Reshaping a minibinder around a methionine

A methionine on one of the target's helices met three side chains of the starting binder and took a hydrogen bond from a fourth. That target was a carboxymuconolactone decarboxylase-like domain-containing protein, and the binder was a helical minibinder of 75 residues.

Target: MPLINTVKPENATGELAELYGKIEAMRGRVSNSAQIFSASPELIKQQMAFIEYYMVKQKALSMPLLASIRMLISDKNSCSYCVDFNASILINMLGWSPKDVEAIRANPNDAKLDTKEKAMLLFVLKAVRTPHDVNASDIQALRELGYNDGEILDATNHGARMSAIDIIFDTFKIEKDF

Starting binder: SKEEEIKEFIKKSLKRLKKNKEQGFSPEELNFLAWLEAMYIIQKFGLDEDDAEELIDFFKEGLNDDPDEFEKFLE

This is the structural model for those sequences.
């Protein structure tokens, strides 16, 4: 049981029921990762908009890159729900082996990403973990690989927002439901 | 061609989804994976949101419905 009350889909009313209906239509069910926000439904709406931007609207940051960012940040933050969720995406949709997942957890340089995307992964990990160590040459290296400032910001924001989600899930003791 | 390349990605996505179904994934898990496969193709090839809706529906139907429909697509 999470440490705060959650509203199950069958008990949802009003705007929450509408939001849950959209999630169910898209994903087939309303997971614990949505339900944990149910005491404050506006947060579900904001999370849906965030997901839509990264999955549909922005095109520069690939799904393997984004899943790797999420998994490795969540691993450092000890959010097993998030680690397992993103590992499942890498394995079941993107064709990685469980051994590939363990390899990048041990060393991000082993990610099954090209040189350009691997540089972005390493940068985002540095930015989220030790932002004070980021300097102008880090940014210039990404630009020379062909990333623009918007893409650098988008990738960094994706990692930073994953840390915020990890804190919420760890704080309220989210339960795995997959 | 780009059209041929997209078709090859669609075939690979259906193959992964079918493999996951055979491994016992629930209908809800398969619907989520179908959505992800569609978004991956849309993102990779720069397709639009209307194409995304069509691909999601196509993957869900291909998983749940008609072996003949799968065979026709693969031809």
């Amino acid at each position: 049981m999470p440490l705060i009350n959650t509203v199950k889909p069958e008990n949802a009313t009003g705007e929450l029921a509408e939001l849950y209906g959209k999630i169910e239509a898209m994903r087939g069910r309303v997971s614990n990762s949505a339900q944990i926000f149910s005491a404050s439904p506006e947060l579900i709406k904001q999370q849906m908009a965030f997901i839509e931007y990264y999955m549909v609207k922005q095109k520069a940051l690939s799904m393997p890159l984004l899943a790797s960012i999420r998994m490795l940040i969540s691993d450092k933050n000890s959010c097993s729900y998030c680690v397992d969720f993103n590992a499942s995406i890498l394995i079941n949709m993107l064709g990685w082996s469980p051994k590939d997942v363990e390899a990048i957890r041990a060393n991000p340089n082993d990610a099954k990403l090209d040189t350009k995307e691997k540089a972005m992964l390493l940068f985002v990990l540095k930015a989220v973990r030790t932002p004070h160590d980021v300097n102008a040459s880090d940014i210039q290296a990404l630009r020379e690989l062909g990333y623009n400032d918007g893409e650098i910001l988008d990738a960094t924001n994706h990692g930073a927002r994953m840390s915020a989600i990890d804190i919420i899930f760890d704080t309220f003791k989210i339960e795995k439901d997959f | 061609s780009k059209e041929e390349e997209i078709k090859e990605f669609i075939k690979k996505s259906l193959k992964r989804l079918k493999k996951n179904k055979e491994q016992g994934f629930s209908p809800e898990e398969l619907n989520f994976l179908a959505w992800l496969e569609a978004m991956y193709i849309i993102q990779k090839f720069g397709l639009d949101e209307d194409d995304a809706e069509e691909l999601i529906d196509f993957f869900k139907e291909g998983l749940n419905d008609d072996p003949d429909e799968f065979e026709k697509f693969l031809e």

Every structure and outcome here was computed, with a model's prediction standing in for any measurement at the bench. The methionine was M93, and the binder faced it mainly with its second helix. Each round made swaps in the template, the best design so far.

We begin with E28K, M39A and L63I. Binder E28 lay against target R29, binder M39 against target M55, and binder L63 had no lasting contact. With these swaps, predicted binding weakened. The model could not place the binder reliably. A positive charge beside an arginine or a shortened methionine might have been responsible.

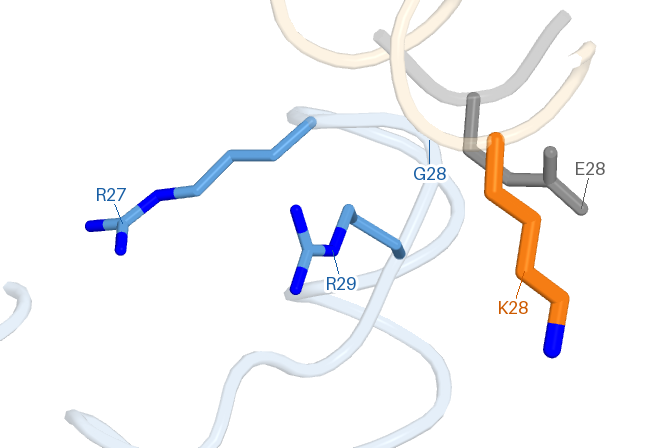
E28K near target R27, G28 and R29, with the old side chain gray, the new one orange and target residues blue. Throughout, dashed lines are the polar contacts of just the one model drawn; the description keeps to bonds found in a majority of the models.

Round two tried L36I, at a leucine resting on target I89 and M93. With L36I, the modelled binder held the target less firmly. No dependable arrangement emerged. Isoleucine is equally greasy but branches nearer the backbone, so shape probably mattered.

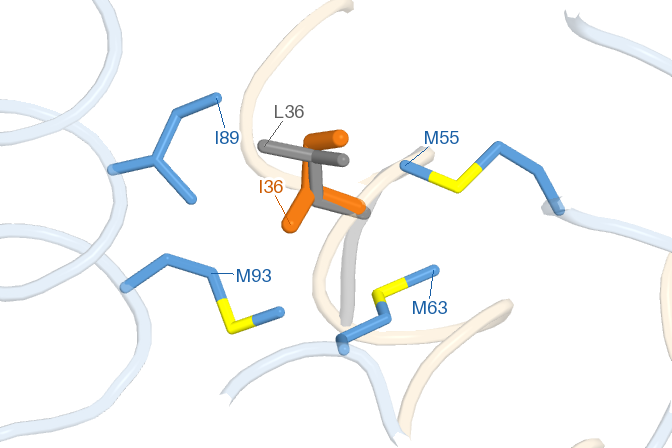
L36I with target M55, M63, I89 and M93.

Next came Y40M, at a tyrosine covering target M63, M93 and L94. What Y40M did to predicted binding was weaken it. The binder's placement was again uncertain. A flexible chain may have been a poor substitute for a broad ring.

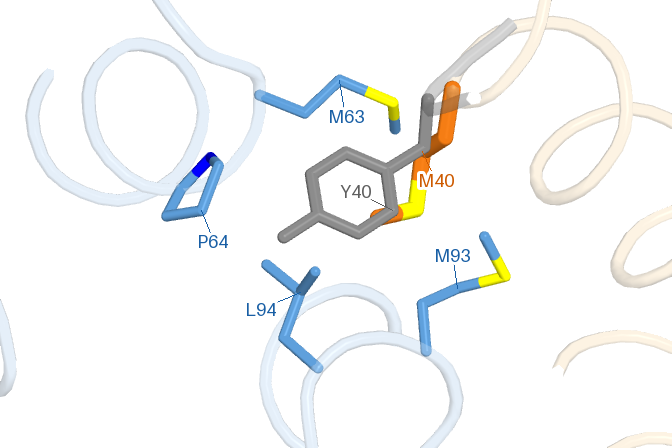
Y40M with target M63, P64, M93 and L94.

Round four paired S13H with N31H. Binder S13 had no regular partner, and N31 sat against target G28. The prediction for the pair: a better binder, and the new template. H13 grazed M93, while H31 hydrogen-bonded to the backbone of target A25 and M26 and leaned on R27 and G28. Elsewhere, binder K60 lost its bond to A25, and binder E49 no longer sat near the like-charged target E52. Anchoring a helix end through H31 was a plausible cause, though neither histidine was tested alone.

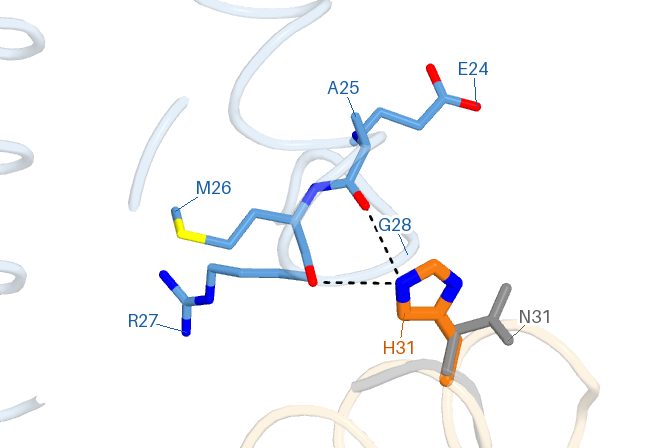
N31H with target residues E24 through G28.

Round five combined E28Q, H31N and E37D. Binder E28 touched target G28 and R29, H31 held its backbone bonds, and E37 lay on M93. Here the swaps lowered computed binding. Q28 retained only R29, N31 lost both bonds, and D37 scarcely reached M93. Thinner contact at all three positions probably contributed.

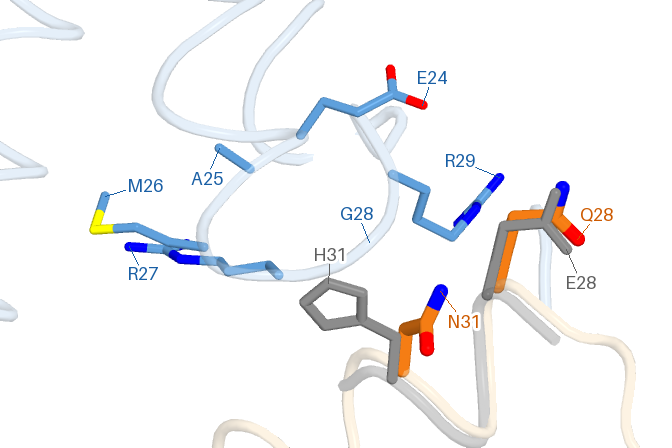
H31N and E28Q with target residues E24 through R29.

Round six made only E37A, at the glutamate lying on M93. E37A was favorable for predicted binding and joined the template. Alanine still touched the methionine. Perhaps it helped to remove a charge beside a greasy side chain, and alanine also suits helices well.

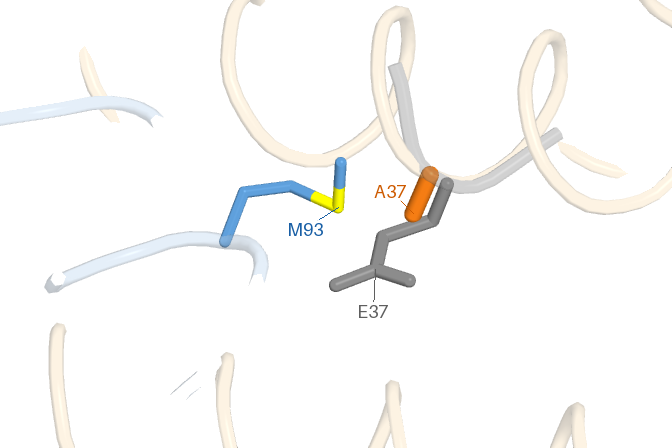
E37A with target M93.

Round seven put L36F in place of the leucine on target I89 and M93. With L36F, modelled binding weakened sharply. The ring kept both partners and added target M55 and F85, while binder R16 lost touch with target G95. More contact did not mean a better fit, and the extra bulk may have strained the packing.

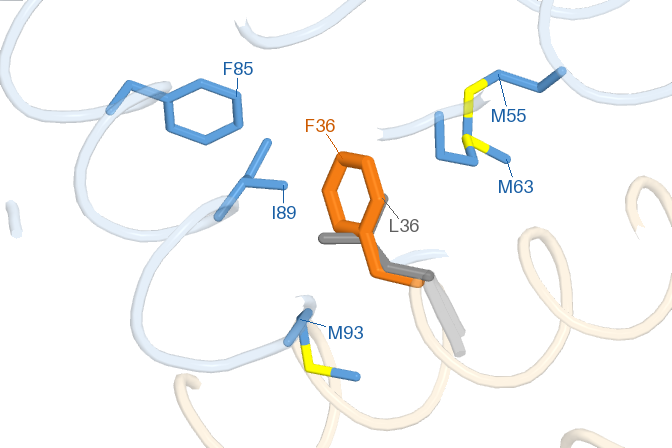
L36F with target M55, M63, F85, I89 and M93.

Then came E29F and H31Q. Binder E29 brushed target F178, and H31 was bonded to the backbone of target A25 and M26. With these swaps, the binder was predicted to hold the target less firmly. F29 settled against F178, but Q31 made neither bond, and binder L33, Q43 and E49 each lost a contact. The new aromatic pairing apparently could not cover those losses.

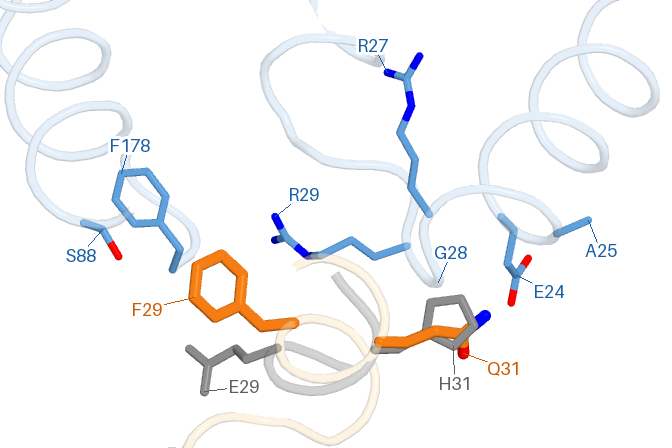
H31Q and E29F with target E24, A25, R27, G28, R29, S88 and F178.

Round nine tried L36Q, again at the leucine on target I89 and M93. What L36Q did to computed binding was weaken it. Glutamine reached the same partners, though binder H31 lost its bond to target A25. A polar amide probably suited this oily patch poorly. Together, the variants suggested a need for both leucine's shape and its greasiness.

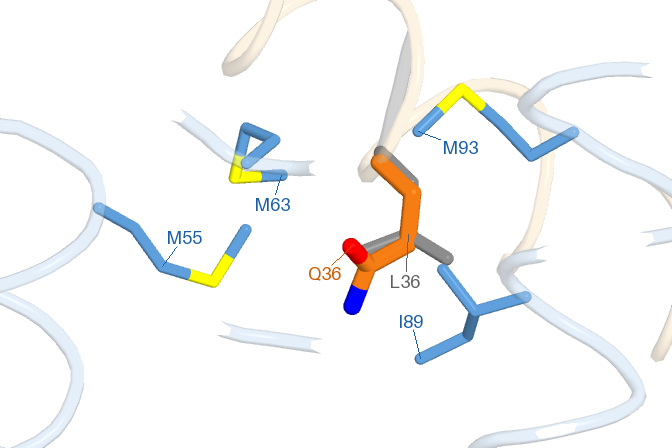
L36Q with target M55, M63, I89 and M93.

Round ten brought N20I, E28R and Q43M. Binder N20 hydrogen-bonded to the backbone of target N92, and Q43 to that of Y54 and Q58, while E28 touched target G28 and R29. The model's verdict: a much worse binder. It found no trustworthy placement. Two bonding amides had gone and an arginine had arrived near R29, any of which could have hurt.

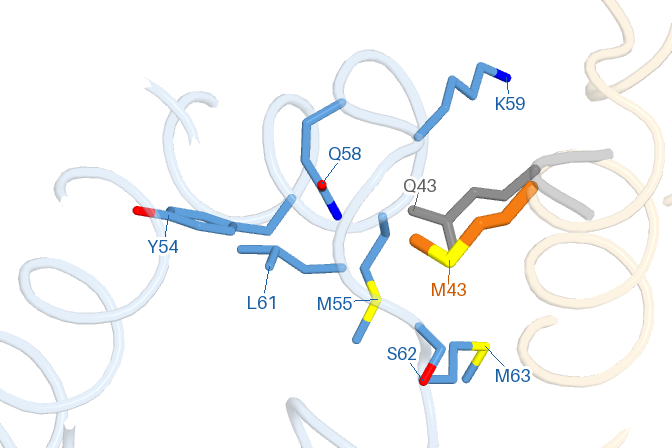
Q43M with target Y54, M55, Q58, K59, L61, S62 and M63.

Round eleven made F32L and Y40R. Binder F32 rested on target R27 and F85, and Y40 on M63, P64, M93 and L94. Here the pair lowered predicted binding. L32 kept both neighbors, and R40 lost only P64. The smaller leucine or a charge on a hydrophobic patch might explain it. As with Y40M, a ring had given way to a flexible chain.

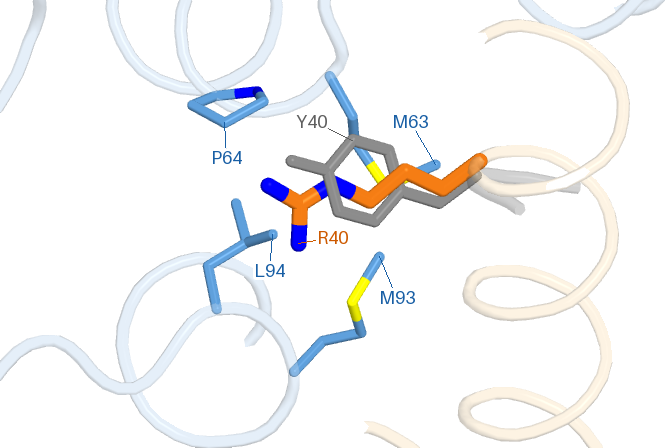
Y40R with target M63, P64, M93 and L94.

Round twelve tried F32W and Q43D, replacing the ring on target R27 and F85 and the amide bonded to target Y54 and Q58. The pair was strongly unfavorable for modelled binding. W32 had the same partners, but D43 lost its bonds and only skimmed the target loop, and binder H31 lost its bond to target M26. Aspartate is shorter and cannot donate to backbone carbonyls, a likely problem, though tryptophan's bulk may also have counted.

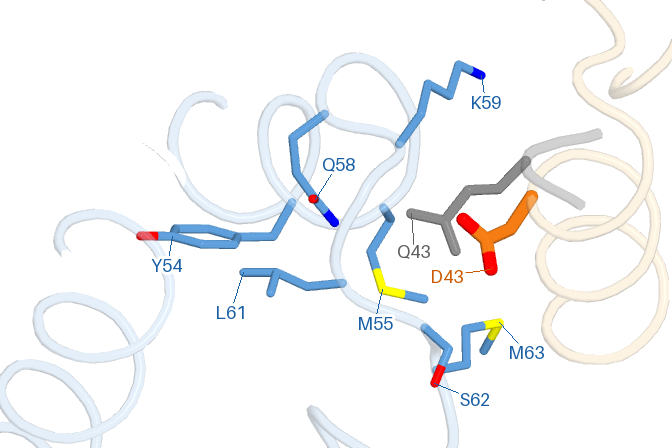
Q43D with target Y54, M55, Q58, K59, L61, S62 and M63.

Next were R16L and E28Y. Binder R16 lay along target N92, M93 and G95, bonding to the M93 backbone, and E28 touched target G28 and R29. With these swaps, predicted binding weakened. L16 reached only G95, Y28 kept the glutamate's neighbors, and binder H13 picked up a backbone bond to M93. Losing the arginine's reach or the glutamate's charge could have been the cost.

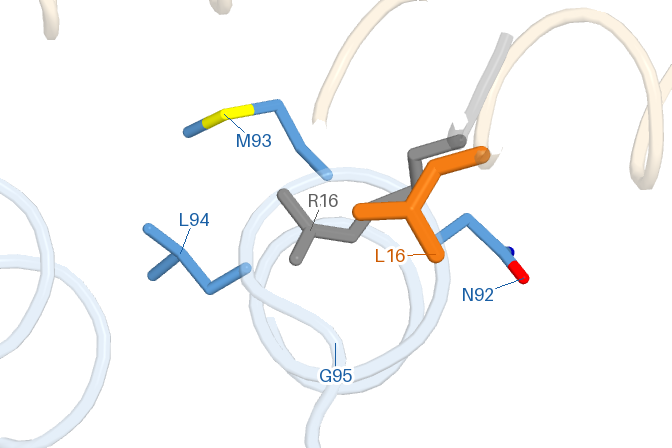
R16L with target N92, M93, L94 and G95.

Round fourteen combined R16K, F25L and E28K. Binder R16 was bonded to M93, F25 rested on target N92, and E28 sat by target R29. With this trio, the modelled binder held the target far less firmly. K16 preserved the bond and K28 formed a salt bridge with target E24, but L25 had no persistent contact. Reduced packing around N92 may have outweighed the new bridge.

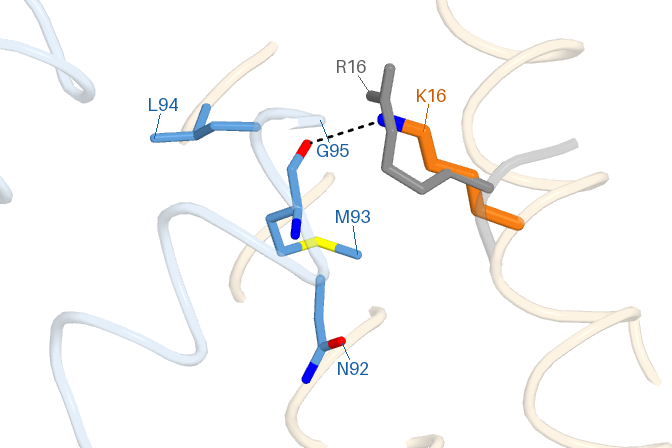
R16K with target N92, M93, L94 and G95.

Round fifteen made E28T and H31A, the two binder positions flanking target G28, with H31 also bonded to target A25 and M26. What they did to predicted binding was weaken it greatly. T28 touched only target R29, and A31 hardly met the target. Every replacement of H31 had forfeited its bonds, a likely liability, although each came with other swaps.

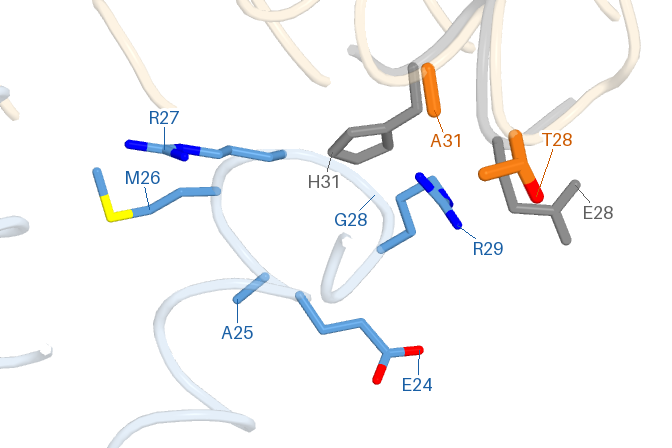
H31A and E28T with target residues E24 through R29.

Round sixteen brought I10M, N20Q and W35Y. Binder I10 had no stable contact, N20 bonded to the backbone of target N92, and W35 lay on target M26 and R27. The computed result: a better binder, which became the template. M10 stayed clear of the target, while Q20 and Y35 kept their predecessors' partners. Nearby, binder F32 gained a backbone-to-backbone bond with target R27, H13 settled onto M93, and M39 reached target V56, while R16 and E28 shed some packing. The helices may have seated more snugly, but no single swap could take the credit.

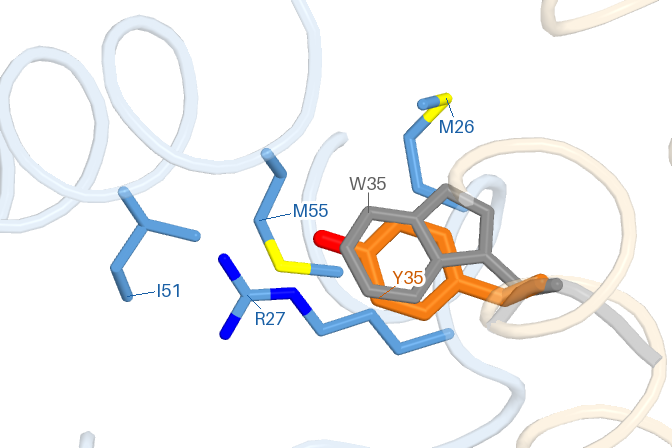
W35Y with target M26, R27, I51 and M55.

That design was the best overall, carrying I10M, S13H, N20Q, N31H, W35Y and E37A. It was predicted to bind far better than the start, with a confidently modelled interface.

Final binder: SKEEEIKEFMKKHLKRLKKQKEQGFSPEELHFLAYLAAMYIIQKFGLDEDDAEELIDFFKEGLNDDPDEFEKFLE

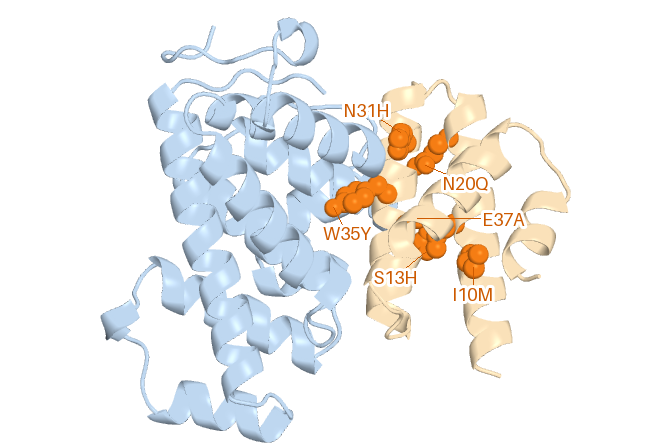
The final complex, with the target pale blue, the binder pale orange and side chains that differ from the start as orange spheres.

So what did this target want? The predictions favored a well-fitted hydrophobic center on the binder's second helix: leucine at 36 against target I89 and M93, a small uncharged alanine at 37, and tyrosine at 40 over target M63 and L94. Those preferences each rested on single swaps.

With less certainty, they favored polar side chains reaching the target's backbone around that center: histidine at binder position 31, glutamine at 43 and an amide at 20. The best design also kept rings at 25, 32 and 35, methionine at 39, arginine at 16 and glutamate at 28 beside target R29. The things to avoid, by these predictions, were extra bulk, early branching or polarity at 36, acids at 37, flexible chains at 40, and giving up backbone hydrogen bonds at the edges of the site.